# Nanobody design against Austinoid biosynthesis cluster protein S

The target, from Aspergillus: MSIRERLLATVSRYIAAYNEFDPSAMKTVRTVSCLTHGIAPTCKFTQSVEEHTKHMMLSRGVFRSVNASIVDDGTTVVDEGSRKVVVKVKLRCETIVGPYENEAMFIMAMDEEGTLVDGIFQFLDTACFRQFQGRLEEAHVSRD

The starting nanobody, numbered sequentially like the target: EVQLVESGGGLVQAGGSLRLSCVASGITVRTSLLAWYRQPPGNERDWVATILSKNTQYADSVKGRFTVSRDNAKNTLYLQMNSLEPEDTATYYCWDYRNDIWGQGTLVTVSS

Predicted complex (target, then binder):
């Protein structure tokens, strides 16, 4: 298996684990030292594996299902030398306040073997995210 | 300034029922996204149920047995737990999404 194929396979395993929406699955695809970064200027964060695990657990109270898929629109970049992959990811979620969709660029750095994710940088549509947060915070959005 | 106080935990036999309460101050229960989580002994905290306005969501393991509700006049969140199983043994916490605030928890022990 070429280095390119290995790196892309590791991205695919990460996306599959993300879609299981289970913190245990997500731990299996990352190094213990992996950091997850939100890098959009108005929505910055950094989370260890443990902090991301806690965030995922809390998200289960809001998200009923999560579907992440790689967008095949020519924007994928594989840099074998640095063991980095850039992919565009479409997120489709069902939530307690109805559907939520977003898109993000993921920059993913792999370990020396190229088999685990060692770092992730995410840049998402913050306007879309803030509209969703507003739906969660409005008292009367659902009058069921 | 936001405070959540759980109560109503205790020892109960399998098949029994309990109702937990979470009294809130500094927020309005009517309009808040609130949830129940539980932490079994020696395990990670896990989601149980969420309420926002008239919308509710339950973990698969408790669906049909637990009901989340609120009393707006008392500013209180409830968790009615029926058909309890030993696997339901845990410290139960209420959580406010907006402020990321937890109560101190109330212990539920289900004996066989």
């Amino acid at each position: 298996m070429s280095i390119r194929e290995r790196l892309l396979a590791t991205v695919s395993r990460y996306i599959a684990a993300y879609n299981e929406f289970d913190p245990s699955a997500m731990k299996t695809v990352r190094t213990v030292s992996c950091l997850t970064h939100g890098i959009a200027p108005t929505c910055k964060f950094t989370q260890s594996v443990e902090e991301h695990t806690k965030h995922m657990m809390l998200s289960r109270g809001v998200f009923r299902s999560v579907n992440a898929s790689i967008v095949d629109d020519g924007t994928t970049v594989v840099d074998e030398g640095s063991r980095k992959v850039v992919v565009k990811v479409k997120l489709r979620c069902e939530t307690i306040v109805g559907p939520y969709e977003n898109e993000a660029m993921f920059i993913m750095a792999m370990d020396e073997e190229g088999t685990l994710v060692d770092g992730i940088f995410q840049f998402l549509d913050t306007a879309c995210f803030r509209q969703f947060q507003g739906r969660l915070e409005e008292a009367h959005v659902s009058r069921d | 300034e936001v405070q959540l106080v759980e109560s109503g935990g205790g020892l109960v036999q399998a098949g029994g029922s309990l109702r937990l309460s979470c009294v809130a101050s500094g927020i309005t229960v009517r309009t808040s996204l609130l949830a129940w989580y539980r932490q079994p002994p020696g395990n990670e905290r896990d989601w149980v149920a969420t309420i926002l306005s008239k919308n509710t969501q339950y973990a698969d393991s408790v669906k049909g047995r637990f009901t989340v509700s609120r009393d707006n006049a008392k500013n209180t969140l409830y968790l009615q737990m029926n058909s309890l199983e030993p696997e339901d043994t845990a410290t139960y916490y209420c959580w406010d999404y907006r402020n990321d605030i937890w109560g101190q928890g109330t212990l539920v022990t289900v004996s066989s």

All structures and binding outcomes here are computed predictions, with no experimental measurements behind them.

## Tryptophan in place of Tyr97

The binder's Tyr97, in CDR3, rests against target Val62 and Leu136. The tryptophan variant is predicted to bind about as well as the starting sequence, which remains the working design. The larger ring trades Val62 for Glu137, and new polar contacts elsewhere bring no clear benefit.

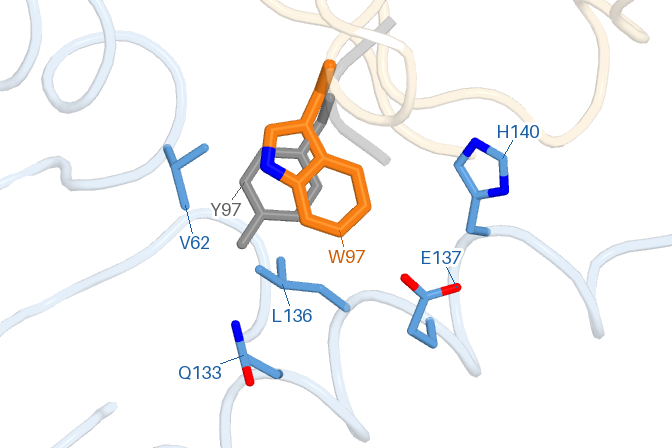
Tryptophan (orange) in place of Tyr97 (gray), with target Val62, Leu136 and Glu137 (blue). The close-ups each come from a single predicted structure, whose polar contacts are dashed; a bond that most other predictions lack is treated as absent in the text.

## Arginine in place of Ser53 and Lys54, lysine in place of Tyr97

In CDR2, Ser53 grazes target Ala139 and Lys54 has no lasting partner, while Tyr97 meets Val62 and Leu136. This mutant is expected to bind more avidly, and it becomes the working design.

Arg53 hydrogen-bonds to the Ala139 backbone and leans on Ser142, Arg54 stays unpartnered, and Lys97 retains Val62. The binder's Arg98 also forms a salt bridge with target Glu137. Added positive charge may suit this region, but no single mutation can take the credit.

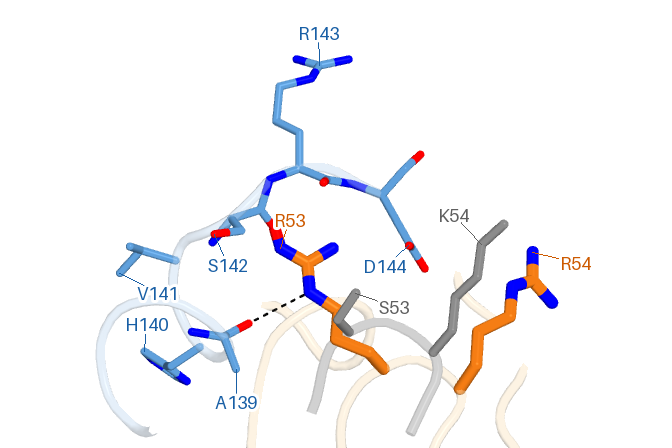
Arginines in place of Ser53 and Lys54, beside target Ala139, Ser142 and Asp144.

## Proline in place of Leu52

Leu52 of CDR2 nestles against target Ile96 and Ala139. With proline, predicted affinity is far lower, and no reliable bound arrangement emerges. Proline shortens the hydrophobic side chain and constrains the backbone, either of which could unseat the loop. Leucine stays.

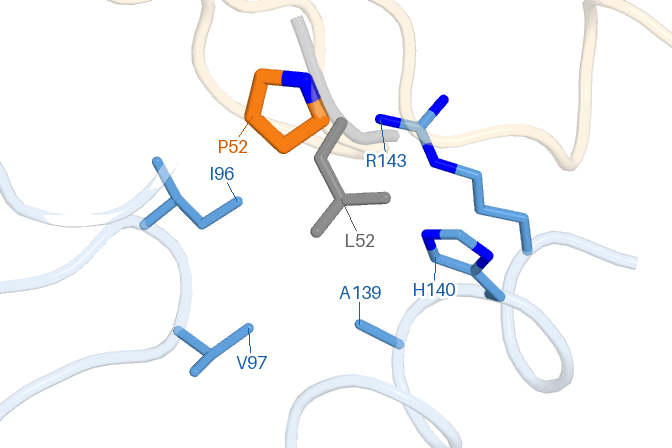
Proline in place of Leu52, near target Ile96 and Ala139.

## Asparagine in place of Ser32, valine in place of Leu33, methionine in place of Asn55

In CDR1, Ser32 and Leu33 brush target His140, with Leu33 also skimming Val62 and Ile96. CDR2's Asn55 lies against Ile96 and hydrogen-bonds to its backbone. Modelled binding worsens sharply, so the mutations are dropped.

Both CDR1 replacements lose touch, Met55 cannot make the side-chain hydrogen bond, and the binder's Thr31 loses its bond to His140. These losses may add up.

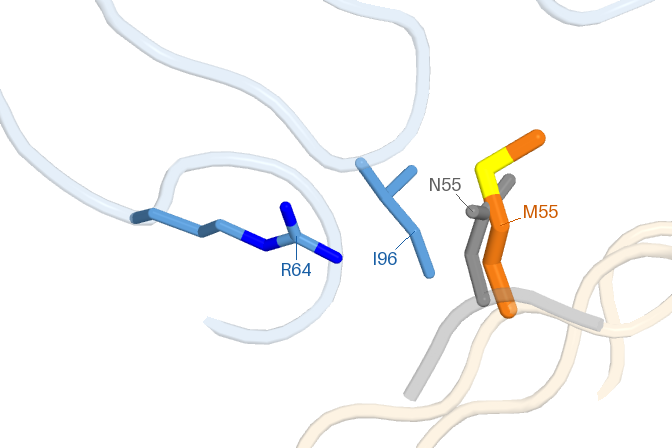
Methionine in place of Asn55, near target Arg64 and Ile96.

## Phenylalanine in place of Trp95

Trp95 of CDR3 covers Leu58 on a target helix. Carrying phenylalanine, the binder is expected to attach less firmly, so tryptophan stays. The smaller ring still meets Leu58 but probably buries less of it, and a new salt bridge from binder Arg53 to target Asp144 does not compensate.

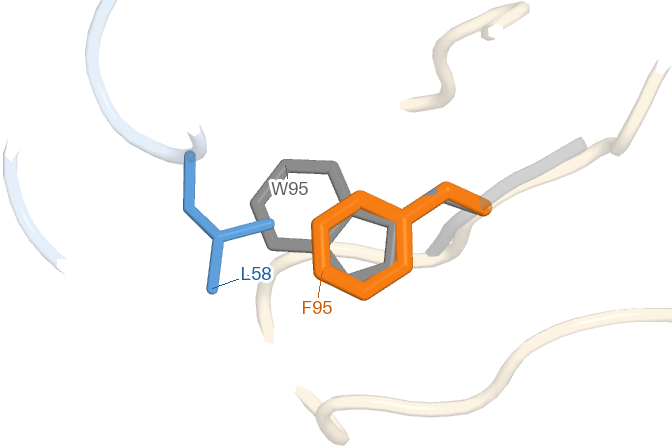
Phenylalanine in place of Trp95, beside target Leu58.

## Methionine in place of Gln57

CDR2's Gln57 hydrogen-bonds to the backbone of target Gly61 and lies along Arg64. The methionine variant is predicted to bind more avidly and becomes the working design.

Methionine reaches Val62 and Ile96 while keeping Arg64, suggesting that a flexible, nonpolar chain suits this greasy patch. The binder's Thr50 now bonds to Gly61, and its Arg53 pairs with Asp144.

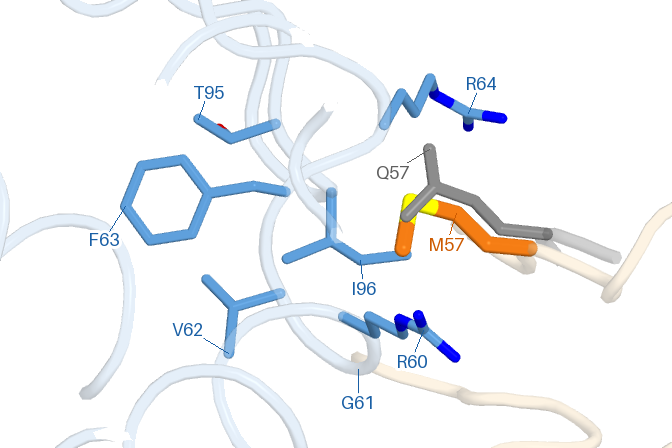
Methionine in place of Gln57, among target Gly61, Val62, Arg64 and Ile96.

## Aspartate in place of Thr28

Thr28 of CDR1 makes no sustained contact with the target. The aspartate mutant is expected to bind much as the working design does, and is not kept. It also sits clear of the interface. Binder Arg53 loses its salt bridge to Asp144 at no evident cost.

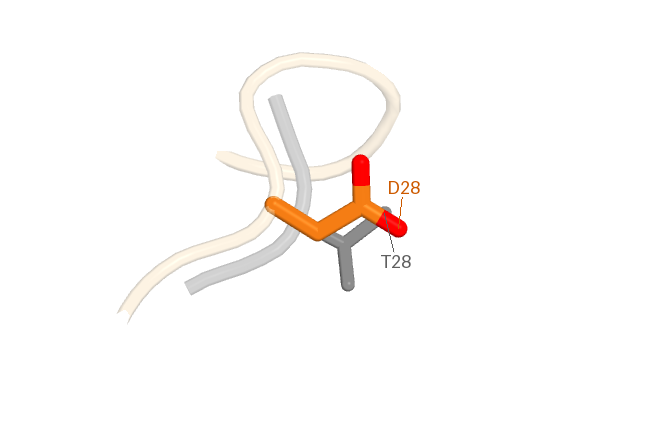
Aspartate in place of Thr28, with no target residue close enough to draw.

## Glycine in place of Arg53

The binder's Arg53 pairs with Asp144 at the target's C-terminus. Predicted affinity is higher with glycine, making this the working design.

Gly53 only skims Ala139 and His140, and the binder's Asn55 loses its hydrogen bond to Ile96, so the contacts do not explain the gain. Glycine may let CDR2 settle more comfortably, and an exposed salt bridge may be worth little.

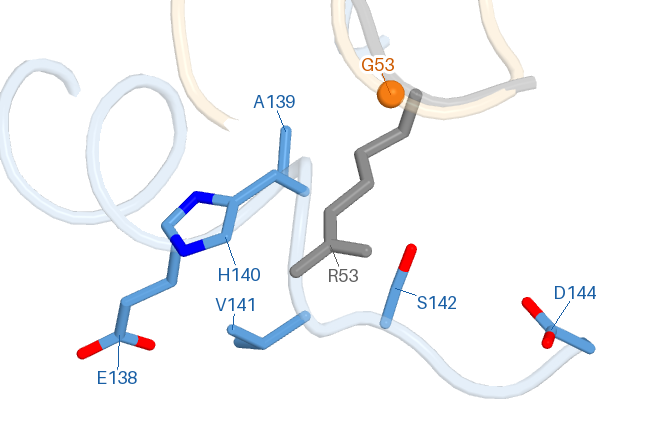
Glycine in place of Arg53, near target Ala139, His140 and Asp144.

## Methionine in place of Thr56

Thr56 of CDR2 hydrogen-bonds through its backbone to target Arg64. Modelled binding holds steady with methionine, and threonine stays. The bond disappears, leaving only glancing contact with Arg64 and Ile96, so it appears dispensable.

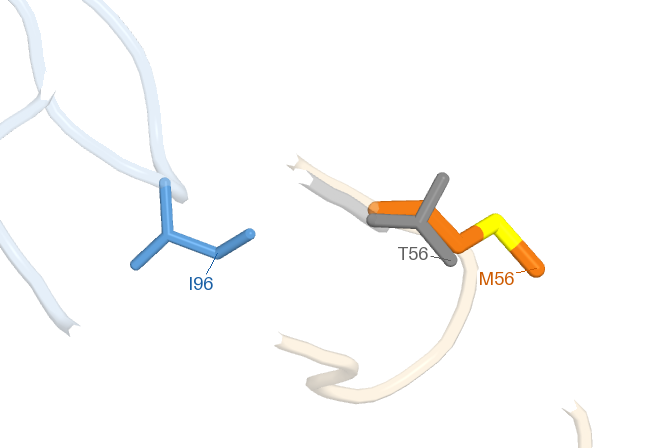
Methionine in place of Thr56, near target Ile96.

## Serine in place of Met57

The binder's Met57 spans target Val62, Arg64 and Ile96. Carrying serine, the binder is expected to attach less firmly, so methionine stays.

Serine reaches only Ile96, probably leaving the patch underfilled. Binder Thr50 also loses its bond to Gly61, and Lys97 slips off Val62.

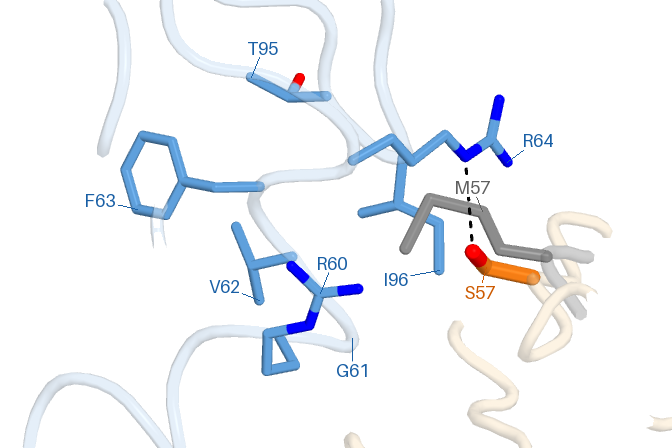
Serine in place of Met57, among target Val62, Arg64 and Ile96.

## Lysine in place of Arg30, phenylalanine in place of Arg54, glutamate in place of Arg98

CDR1's Arg30 brushes target His140, CDR2's Arg54 brushes Arg143, and CDR3's Arg98 pairs with Glu137. This variant is predicted to bind far less avidly and is set aside.

The model finds no convincing way to dock it. Glutamate facing Glu137 would turn attraction into repulsion, a plausible cause, though the other mutations may contribute.

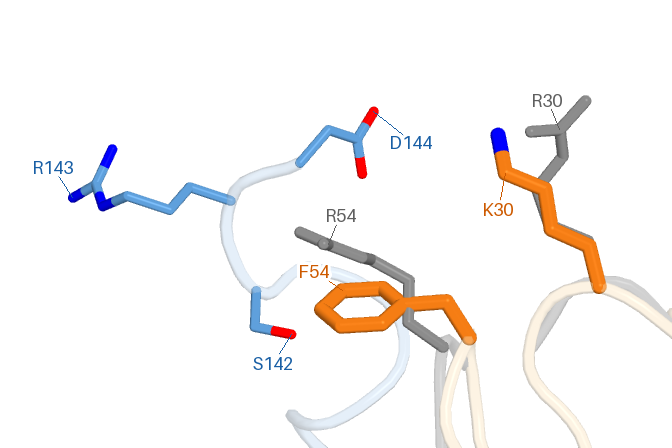
Phenylalanine in place of Arg54 and lysine in place of Arg30, overlaid on the working design's pose near target Arg143.

## Histidine in place of Arg54, phenylalanine in place of Met57, proline in place of Arg98

The binder's Arg54 grazes target Arg143, its Met57 covers Val62, Arg64 and Ile96, and its Arg98 pairs with Glu137. This mutant is expected to bind far less avidly and is discarded.

Its placement on the target is uncertain. Proline removes the charge and could distort CDR3, while a rigid ring may fit poorly at position 57.

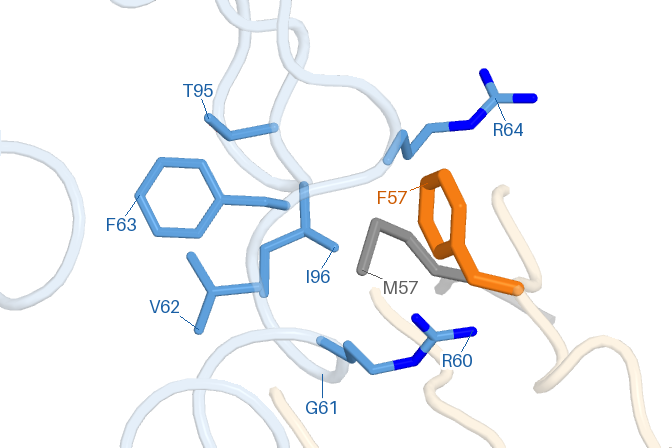
Phenylalanine in place of Met57, near target Val62, Arg64 and Ile96.

## Leucine in place of Thr31, isoleucine in place of Leu52, histidine in place of Arg54

CDR1's Thr31 rests on target His140. In CDR2, Leu52 contacts Ile96, Leu136 and Ala139, and Arg54 skims Arg143. Predicted affinity is lower, so the working design stands.

Leu31 adds a backbone hydrogen bond to His140 and His54 settles against Arg143, but Ile52 exchanges Leu136 for His140. That lost hydrophobic contact could outweigh the gains.

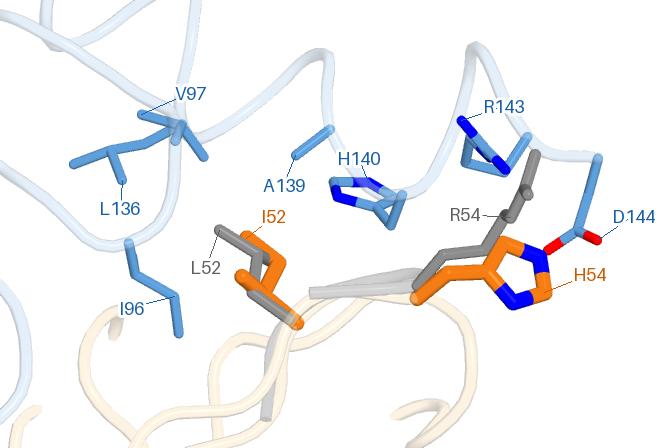
Isoleucine in place of Leu52 and histidine in place of Arg54, near target Ile96, Leu136 and Arg143.

## Tryptophan in place of Arg30, methionine in place of Leu33, isoleucine in place of Leu52

The binder's Arg30 grazes target His140, and its Leu33 lightly touches Gly61, Val62, Ile96 and Leu136. Leu52 sits against Ile96, Leu136 and Ala139. Modelled binding worsens greatly, and none of these mutations is kept.

Trp30 meets Arg143, and Met33 reaches Leu136, Glu137 and His140. Ile52 again loses Leu136, hinting that leucine's shape matters, though the contacts do not explain so large a drop.

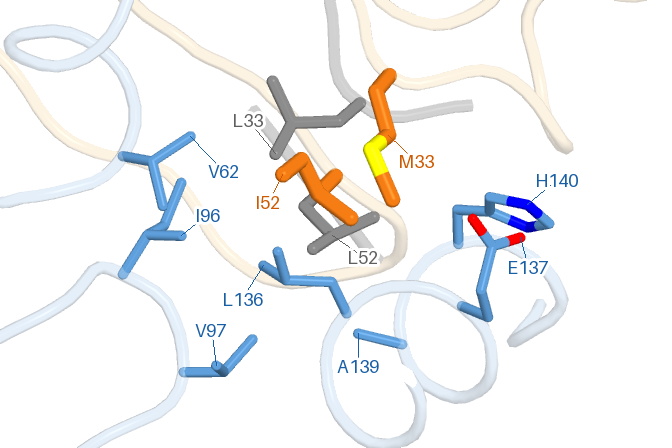
Isoleucine in place of Leu52 and methionine in place of Leu33, near target Ile96, Leu136 and His140.

## Valine in place of Thr31, serine in place of Thr56, aspartate in place of Arg98

The binder's Thr31 touches target His140, Thr56 bonds to Arg64, and Arg98 pairs with Glu137. Carrying these mutations, the binder is expected to attach far less firmly, so they are dropped.

Val31 keeps His140, but Ser56 loses its bond, Asp98 loses the salt bridge, and binder Lys63 approaches the like-charged Arg64. Since losing the bond at position 56 was tolerated earlier, the charge reversal is the likelier cause.

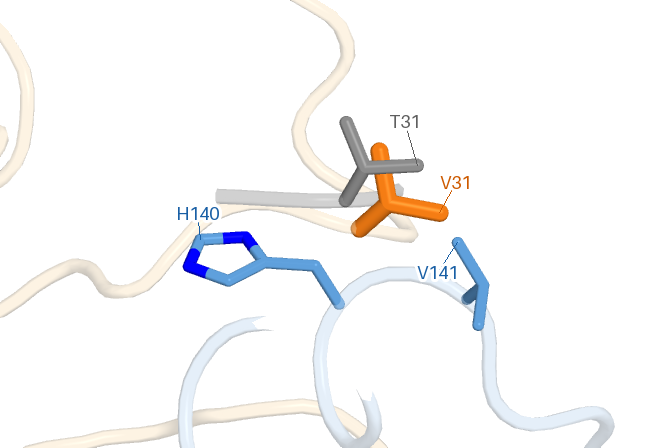
Valine in place of Thr31, beside target His140 and Val141.

## Lysine in place of Leu33, proline in place of Gly53, glycine in place of Arg54

The binder's Leu33 borders target Gly61, Val62, Ile96 and Leu136. Gly53 skims Ala139 and His140, and Arg54 brushes Arg143. This variant is predicted to bind far less avidly and is not kept.

No dependable complex emerges from the modelling. Lysine brings charge to a hydrophobic patch, while proline and glycine could reshape CDR2.

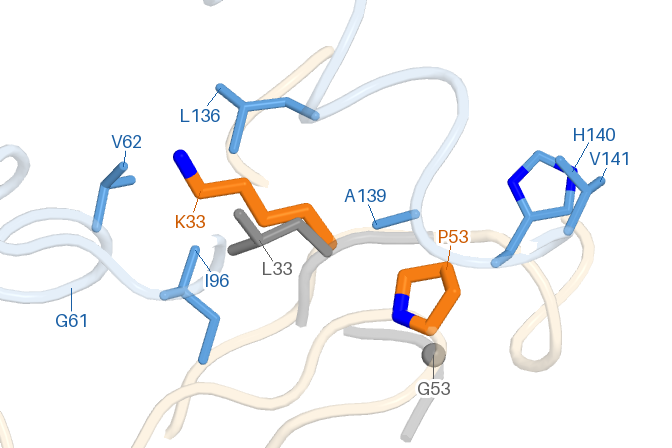
Lysine in place of Leu33 and proline in place of Gly53, overlaid on the working design's pose near target Val62, Ile96 and His140.

## The final design and what the target wants

The best design carries Gly53, Arg54, Met57 and Lys97. It has a confidently modelled interface and is predicted to bind far better than the start.

Its sequence: EVQLVESGGGLVQAGGSLRLSCVASGITVRTSLLAWYRQPPGNERDWVATILGRNTMYADSVKGRFTVSRDNAKNTLYLQMNSLEPEDTATYYCWDKRNDIWGQGTLVTVSS

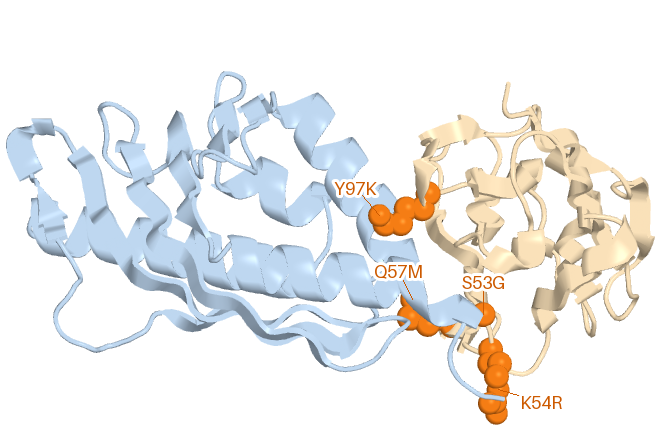
The final complex, with the target pale blue, the binder pale orange and the changed side chains as orange spheres.

The predictions favor aromatic cover for the target helix around Met57 and Leu58, supplied by binder Tyr37, Trp47, Trp95 and Trp102. At position 95, tryptophan does better than phenylalanine.

Around target Val62, Ile96 and Leu136, they favor nonpolar packing: leucine at binder position 52 and a long, flexible methionine at 57, with Thr50 hydrogen-bonding to Gly61 and Lys97 resting on Val62. Glycine is preferred to arginine at 53.

At the edges, binder Arg98 complements target Glu137, and binder Asp100 pairs with target Lys54. Every design replacing Arg98 fares far worse, though each carries other mutations too.

The predictions argue against proline at binder position 52 and a short polar residue at 57. Less certainly, they disfavor acidic residues at 98 and replacements for Leu33.